Redesigning a minibinder against a DUF460 domain-containing protein

The target was a DUF460 domain-containing protein from Candidatus Woesearchaeota.

Target sequence: MIFHIDMSNNYKQKNYTAIALVSVDSNNKKDNQLKKGIVLTDPLRNQLMKKYTDVQLHAGLISILLEDLIPFKRAIICPDIKPIEKVFSCICSLHPELVFGHLKSLSELREELGNNKYKSEADAFARRINRNFKKMKNIHRKKSFYDLVIIINSNKSLYYDCFFKKLEKLRRFIESNR

Starting binder: MVERLERFLRQFDPEVRVEPEQPGIYLVRLAPDATPEQAERAARELEANRDRLGLDNVAVLIKIGGSLLFARYRPR

Structure prediction before any mutation:
């Protein structure tokens, strides 16, 4: 199975970052397409940026999206957070169960297709998350949308402990490589 | 390990460069014109020689343009 991953709002824009994951397989029909999202919001996002890099935050959020989808053939990731190789390395270090696979940047896919204007389904879903999130005062009421989107907005969020453990693992790896 | 991997991989790509990335994880930079098939071959040749090269619990990130092929060699 192939996954496209894209983001809306980097870690310095507005008060939240949204990341979308959409399954793509040329051999499968779209009626079984998987869609997942994750949102990290202020003030927690800004607090985390004081201790962790945008590479680490990005890899940690993508890791949460991928965790129940391993193994996979290929993940295509928009290179909005650079260097993309560091994001890829962090994802691989967080998932010792990954034995073999491909991590590809969206820019590389565009070159392979000869289509500089190729637009991933994940980009469309990330923008949809963005539009719906802005309009909501009470996130819990949109059940069908929130079955697809994880929200991390405080240290009491369901996925906060999982996310924090991933970030600490990445921080310790950098310190031991000095 | 870096020198060991570079020496072995130069049989297949004379321009290969290997860098440490994280503990037990190595970035393998093939020649700019390398193909995905060459990267897959490199990963397979490392697997076939894993005992000689001492690759237990080693992972490689083989760079192909803006993409990576990753392989991890678990103990048998």
């Amino acid at each position: 199975m192939i996954f496209h991953i894209d983001m809306s709002n980097n870690y310095k824009q507005k008060n939240y970052t949204a990341i979308a994951l959409v399954s793509v397989d040329s051999n499968n029909k779209k009626d079984n397409q998987l869609k997942k999202g994750i949102v990290l919001t202020d003030p927690l996002r800004n607090q985390l940026m004081k201790k962790y890099t945008d590479v680490q935050l990005h890899a940690g959020l993508i890791s949460i999206l991928l965790e129940d989808l391993i193994p996979f053939k290929r993940a295509i990731i928009c290179p909005d957070i650079k260097p993309i190789e560091k994001v890829f390395s962090c994802i691989c270090s967080l998932h010792p169960e990954l034995v073999f696979g491909h991590l590809k940047s969206l820019s590389e896919l565009r070159e392979e297709l000869g289509n500089n204007k190729y637009k991933s389904e994940a980009d469309a879903f990330a923008r949809r998350i963005n539009r719906n999130f802005k309009k909501m005062k009470n996130i819990h009421r949109k059940k069908s949308f929130y079955d697809l989107v994880i929200i991390i907005n405080s240290n009491k969020s369901l996925y906060y402990d999982c996310f924090f453990k991933k970030l600490e693992k990445l921080r310790r790896f950098i310190e031991s490589n000095r | 390990m870096v020198e060991r991997l570079e020496r072995f991989l130069r049989q297949f790509d004379p321009e290969v460069r290997v860098e440490p990335e994280q503990p037990g994880i190595y970035l393998v930079r093939l020649a700019p014109d390398a193909t995905p098939e060459q990267a897959e071959r490199a990963a397979r040749e490392l697997e076939a020689n894993r005992d000689r090269l001492g690759l237990d619990n080693v992972a490689v990130l083989i760079k192909i343009g803006g993409s990576l092929l990753f392989a991890r060699y678990r103990p048998r």

All structures, and the effect of every sequence change, were computed rather than measured.

The first mutant was I64F. The binder's Ile64, on its third strand, only grazed the target's Glu108. The substitution was predicted to be very helpful, and this mutant became the baseline. Phe64 lay against the target's His102, and binder Ser67 gained a hydrogen bond to target Ser105. The larger, flat side chain probably reached a surface that isoleucine could not.

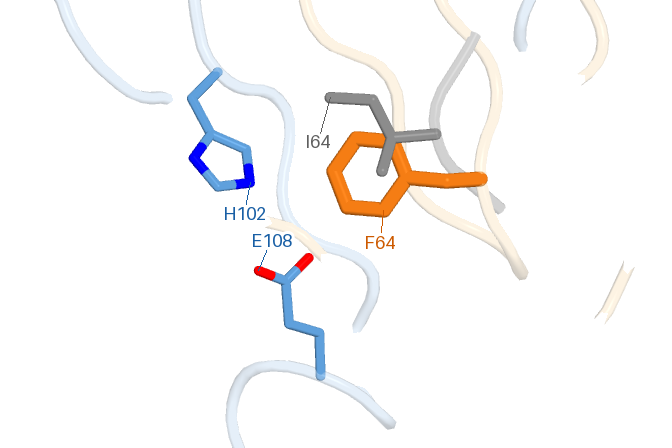
I64F beside target His102 and Glu108, with the old side chain gray, the new one orange and target residues blue. Only one of the repeated predictions is pictured each time, with dashes for its possible hydrogen bonds; the text follows the consensus of the predictions, so the two can differ.

L68K+R72L altered the binder's fourth strand, which paired with a target strand. Leu68 touched the target's Ile84, Glu85 and Leu103, while Arg72 hydrogen-bonded to the backbone of Cys92, Pro96 and Leu98. The pair was predicted to be very harmful and gave no reliable complex. Either a charge among greasy residues or the loss of arginine's hydrogen bonds could have been responsible.

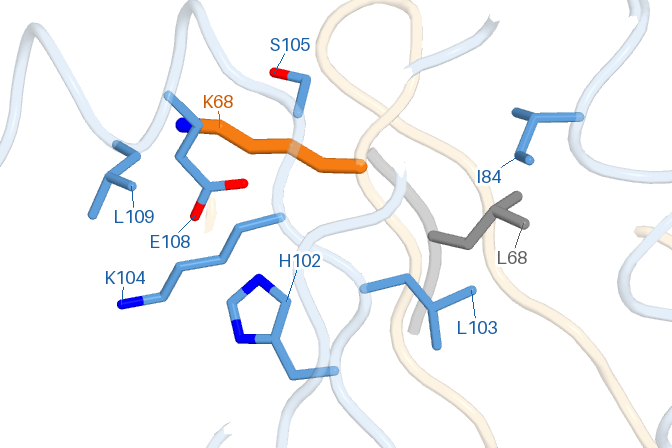
L68K overlaid on the baseline pose, near target Ile84 and Leu103.

In S67T+L69W, the original serine hydrogen-bonded to the target's Ser105 and Glu108, and the leucine rested on its Phe100. The prediction was strongly harmful, with no dependable placement of the binder. Threonine's extra methyl or tryptophan's bulk may have crowded the paired strands.

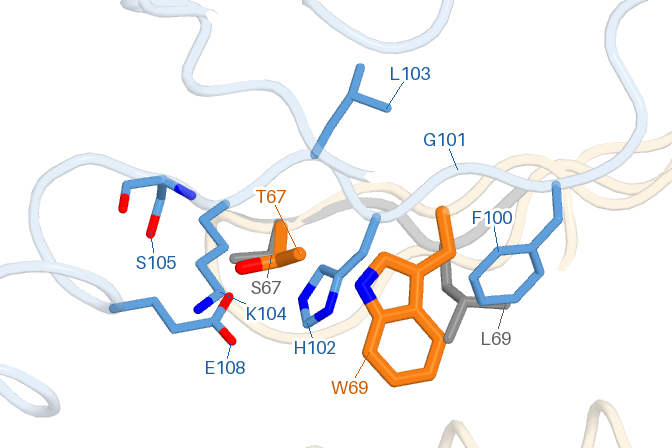
S67T+L69W overlaid on the baseline pose, along target Phe100 to Ser105.

F70A removed a fourth-strand ring that nestled among the target's Phe88, Cys92 and Leu98 through Gly101. This was predicted to be very harmful, and the binder's position became uncertain. Alanine presumably left a largely hydrophobic pocket empty.

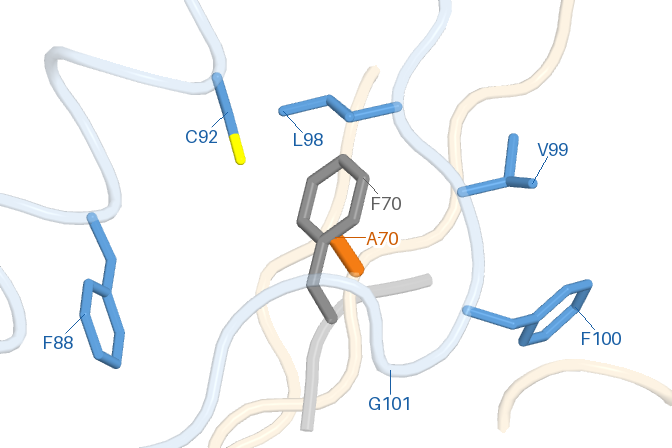
F70A with target Phe88, Cys92 and Leu98 through Gly101.

E21I+L69M replaced a first-strand glutamate, salt-bridged to the target's Lys86, and the leucine on its Phe100. Together they were predicted to be helpful and entered the baseline. Ile21 lay along the target helix at Glu85, Lys86 and Ser89, while Met69 touched both Phe100 and His102. Broader packing may have outweighed the lost salt bridge, though neither substitution was tested alone.

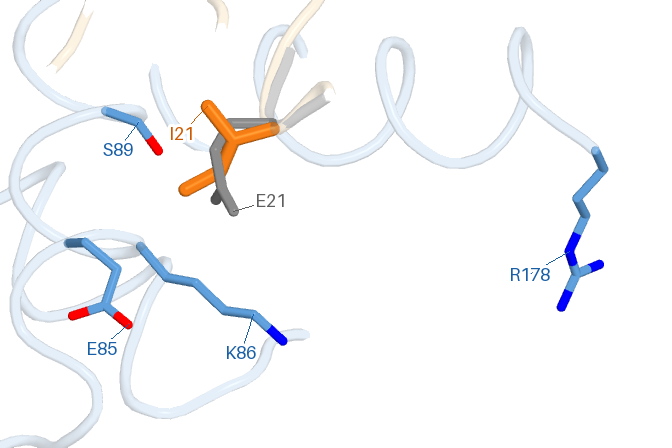
E21I beside target Glu85, Lys86 and Ser89.

R74Y changed a binder loop arginine that hydrogen-bonded to the backbone of the target's Pro96 and Glu97 and leaned on Val99. Tyrosine was predicted to be severely harmful, yielding no trustworthy pose. A rigid, neutral ring probably could not replace a flexible, charged donor reaching for backbone carbonyls.

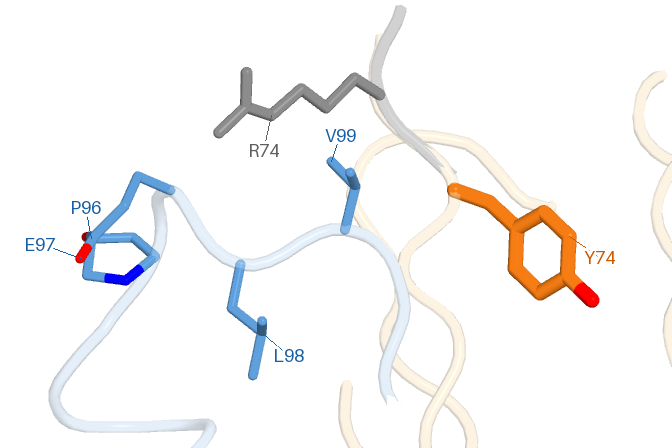
R74Y overlaid on the baseline pose, near target Pro96 through Val99.

I25R+P75R introduced two arginines. Ile25, on the binder's second strand, brushed the target's Ser89, Cys92 and Ser93, whereas loop residue Pro75 had no lasting contact. The combination was predicted to be very harmful, without a credible complex. Such sparse original contacts did not explain the result.

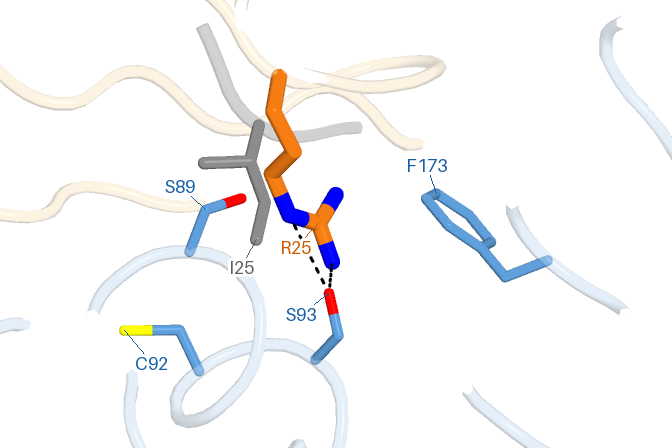
I25R near target Ser89, Cys92, Ser93 and Phe173.

Q22K+F70L changed a first-strand glutamine touching the target's Ser89, along with the phenylalanine in the pocket by Cys92 and Leu98. A strongly harmful effect was predicted, and no convincing pose emerged. Leucine may have underfilled the pocket, although the lysine could also have been at fault.

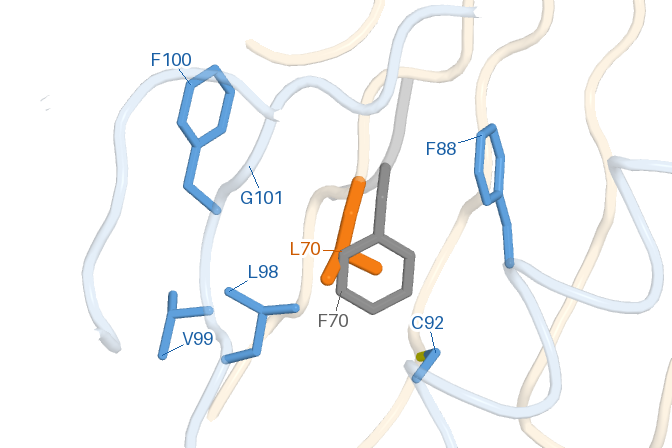
F70L with target Phe88, Cys92 and Leu98 through Gly101.

S67T, this time alone, added a methyl to the serine that bonded to the target's Ser105 and Glu108. It was predicted to be very harmful. Thr67 lost those hydrogen bonds and rested on the target's Lys104, while binder Phe64 left His102. Keeping a hydroxyl was apparently not enough, perhaps because branching changed its orientation. This substitution could therefore have accounted for the earlier S67T+L69W result.

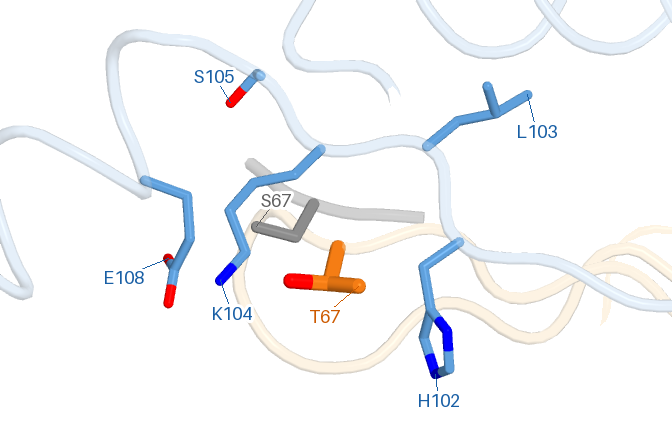
S67T beside target Lys104, Ser105 and Glu108.

P36N+R72I replaced a proline in the binder's second helix, which touched the target's Glu108, and the arginine bonded to its backbone around Pro96. The mutant was predicted to be very harmful, leaving the binding mode unresolved. As with R72L, those side-chain hydrogen bonds became impossible, a plausible cause that neither double mutant isolated.

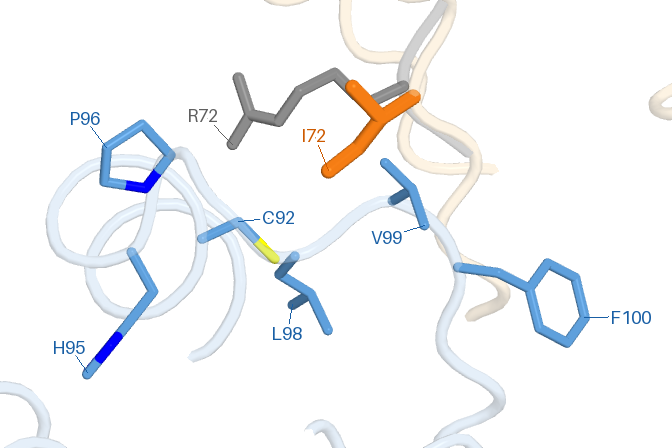
R72I overlaid on the baseline pose, near target Cys92, Pro96 and Leu98.

L61Y enlarged a third-strand leucine lying against the target's Glu85, Phe88 and Ser89. The change was predicted to be highly harmful, and the binder found no reliable placement. The space against this helix was probably too tight for a long ring with a polar tip.

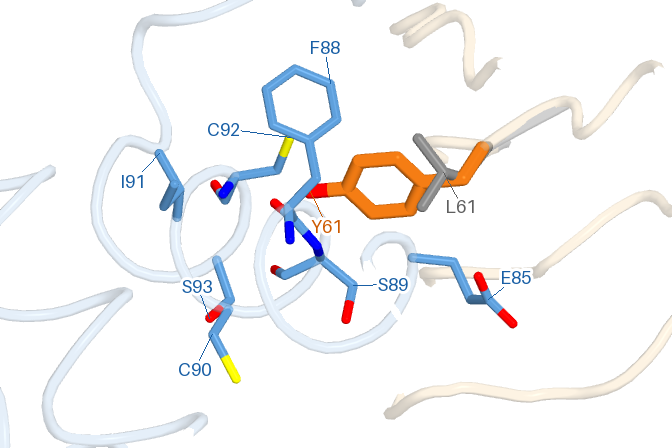
L61Y overlaid on the baseline pose, against target Glu85, Phe88 and Ser89.

F64H+L68K exchanged the ring on the target's His102 and the leucine contacting its Ile84, Glu85, Phe88 and Leu103. This too was predicted to be very harmful, with no dependable complex. Both L68K mutants had fared this way, suggesting that the hydrophobic patch disfavored a charge, though the histidine may have contributed.

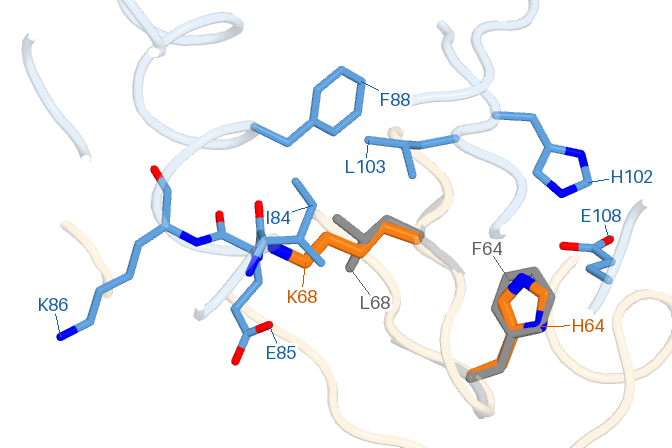
F64H+L68K overlaid on the baseline pose, near target Ile84, Phe88, His102 and Leu103.

F64Y+F70V changed two binder phenylalanines, one on the target's His102 and one in the pocket by Cys92. The predicted effect was strongly harmful. Tyr64 added a hydrogen bond to His102, and Val70 kept its backbone bond to Gly101, but its packing shrank to Cys92 and Leu98. An underfilled pocket would fit all three smaller residues tried at position 70, although only alanine was tested alone.

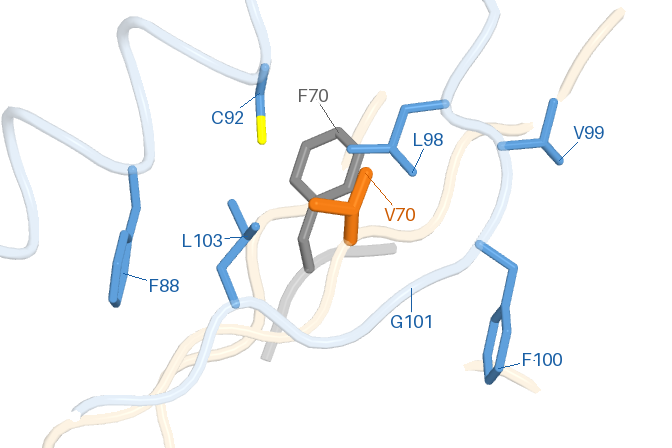
F70V with target Cys92 and Leu98 through Gly101.

Q22L replaced the binder glutamine resting on the target's Ser89. It was predicted to be helpful and joined the baseline. Leu22 kept that contact and reached the target's Cys90, Phe173 and Ile174. Covering this nonpolar patch between two helices probably outweighed the contacts lost elsewhere, including binder Pro36 with target Glu108.

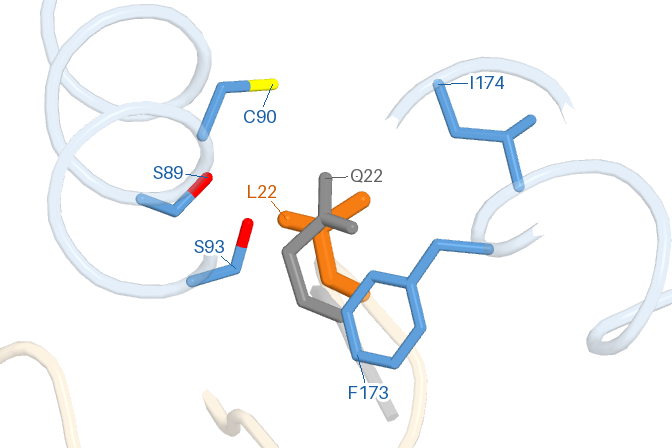
Q22L among target Ser89, Cys90, Phe173 and Ile174.

R50Q changed an arginine in the binder's second helix that had no persistent contact with the target. It was predicted to be very harmful. Gln50 made no steady contact either. Binder Arg74 lost its bond to the target's Pro96 and binder Phe70 regained contact with Phe100, but these shifts did not explain so large an effect.

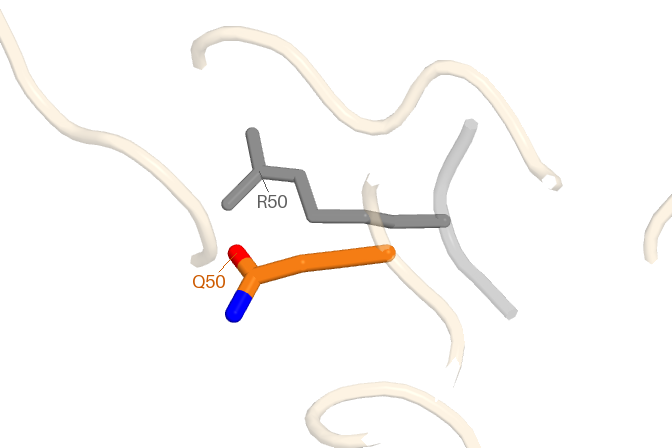
R50Q, with no target residue close enough to be drawn.

The best design carried E21I+Q22L+I64F+L69M. It was predicted to be far better than the starting binder, with a confidently modelled interface.

Final binder: MVERLERFLRQFDPEVRVEPILPGIYLVRLAPDATPEQAERAARELEANRDRLGLDNVAVLIKFGGSLMFARYRPR

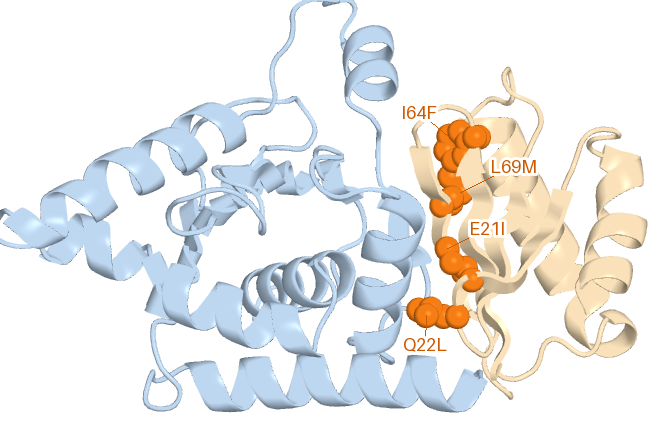
The final complex, with the target pale blue, the binder pale orange and the changed side chains as orange spheres.

For this target, the predictions favored a binder strand paired with its Val99, Gly101 and Leu103, flanked by well-fitted hydrophobic side chains. In the binder, that meant Phe70 in the pocket by Cys92, Leu68 and Leu61 against Phe88, Phe64 on His102, and Leu22 reaching Phe173 and Ile174. Ile21 on the helix and Met69 over Phe100 were favored as a pair. At the strand's ends, the predictions favored polar binder residues: Ser67 bonding to the target's Ser105 and Glu108, and Arg72 and Arg74 to its backbone around Pro96.

Single substitutions argued against alanine at binder position 70, threonine at 67, tyrosine at 61 or 74, and glutamine at 50, despite that position's lack of contact. Evidence against lysine at 68 and aliphatic residues at 72 came only from double mutants and was less certain.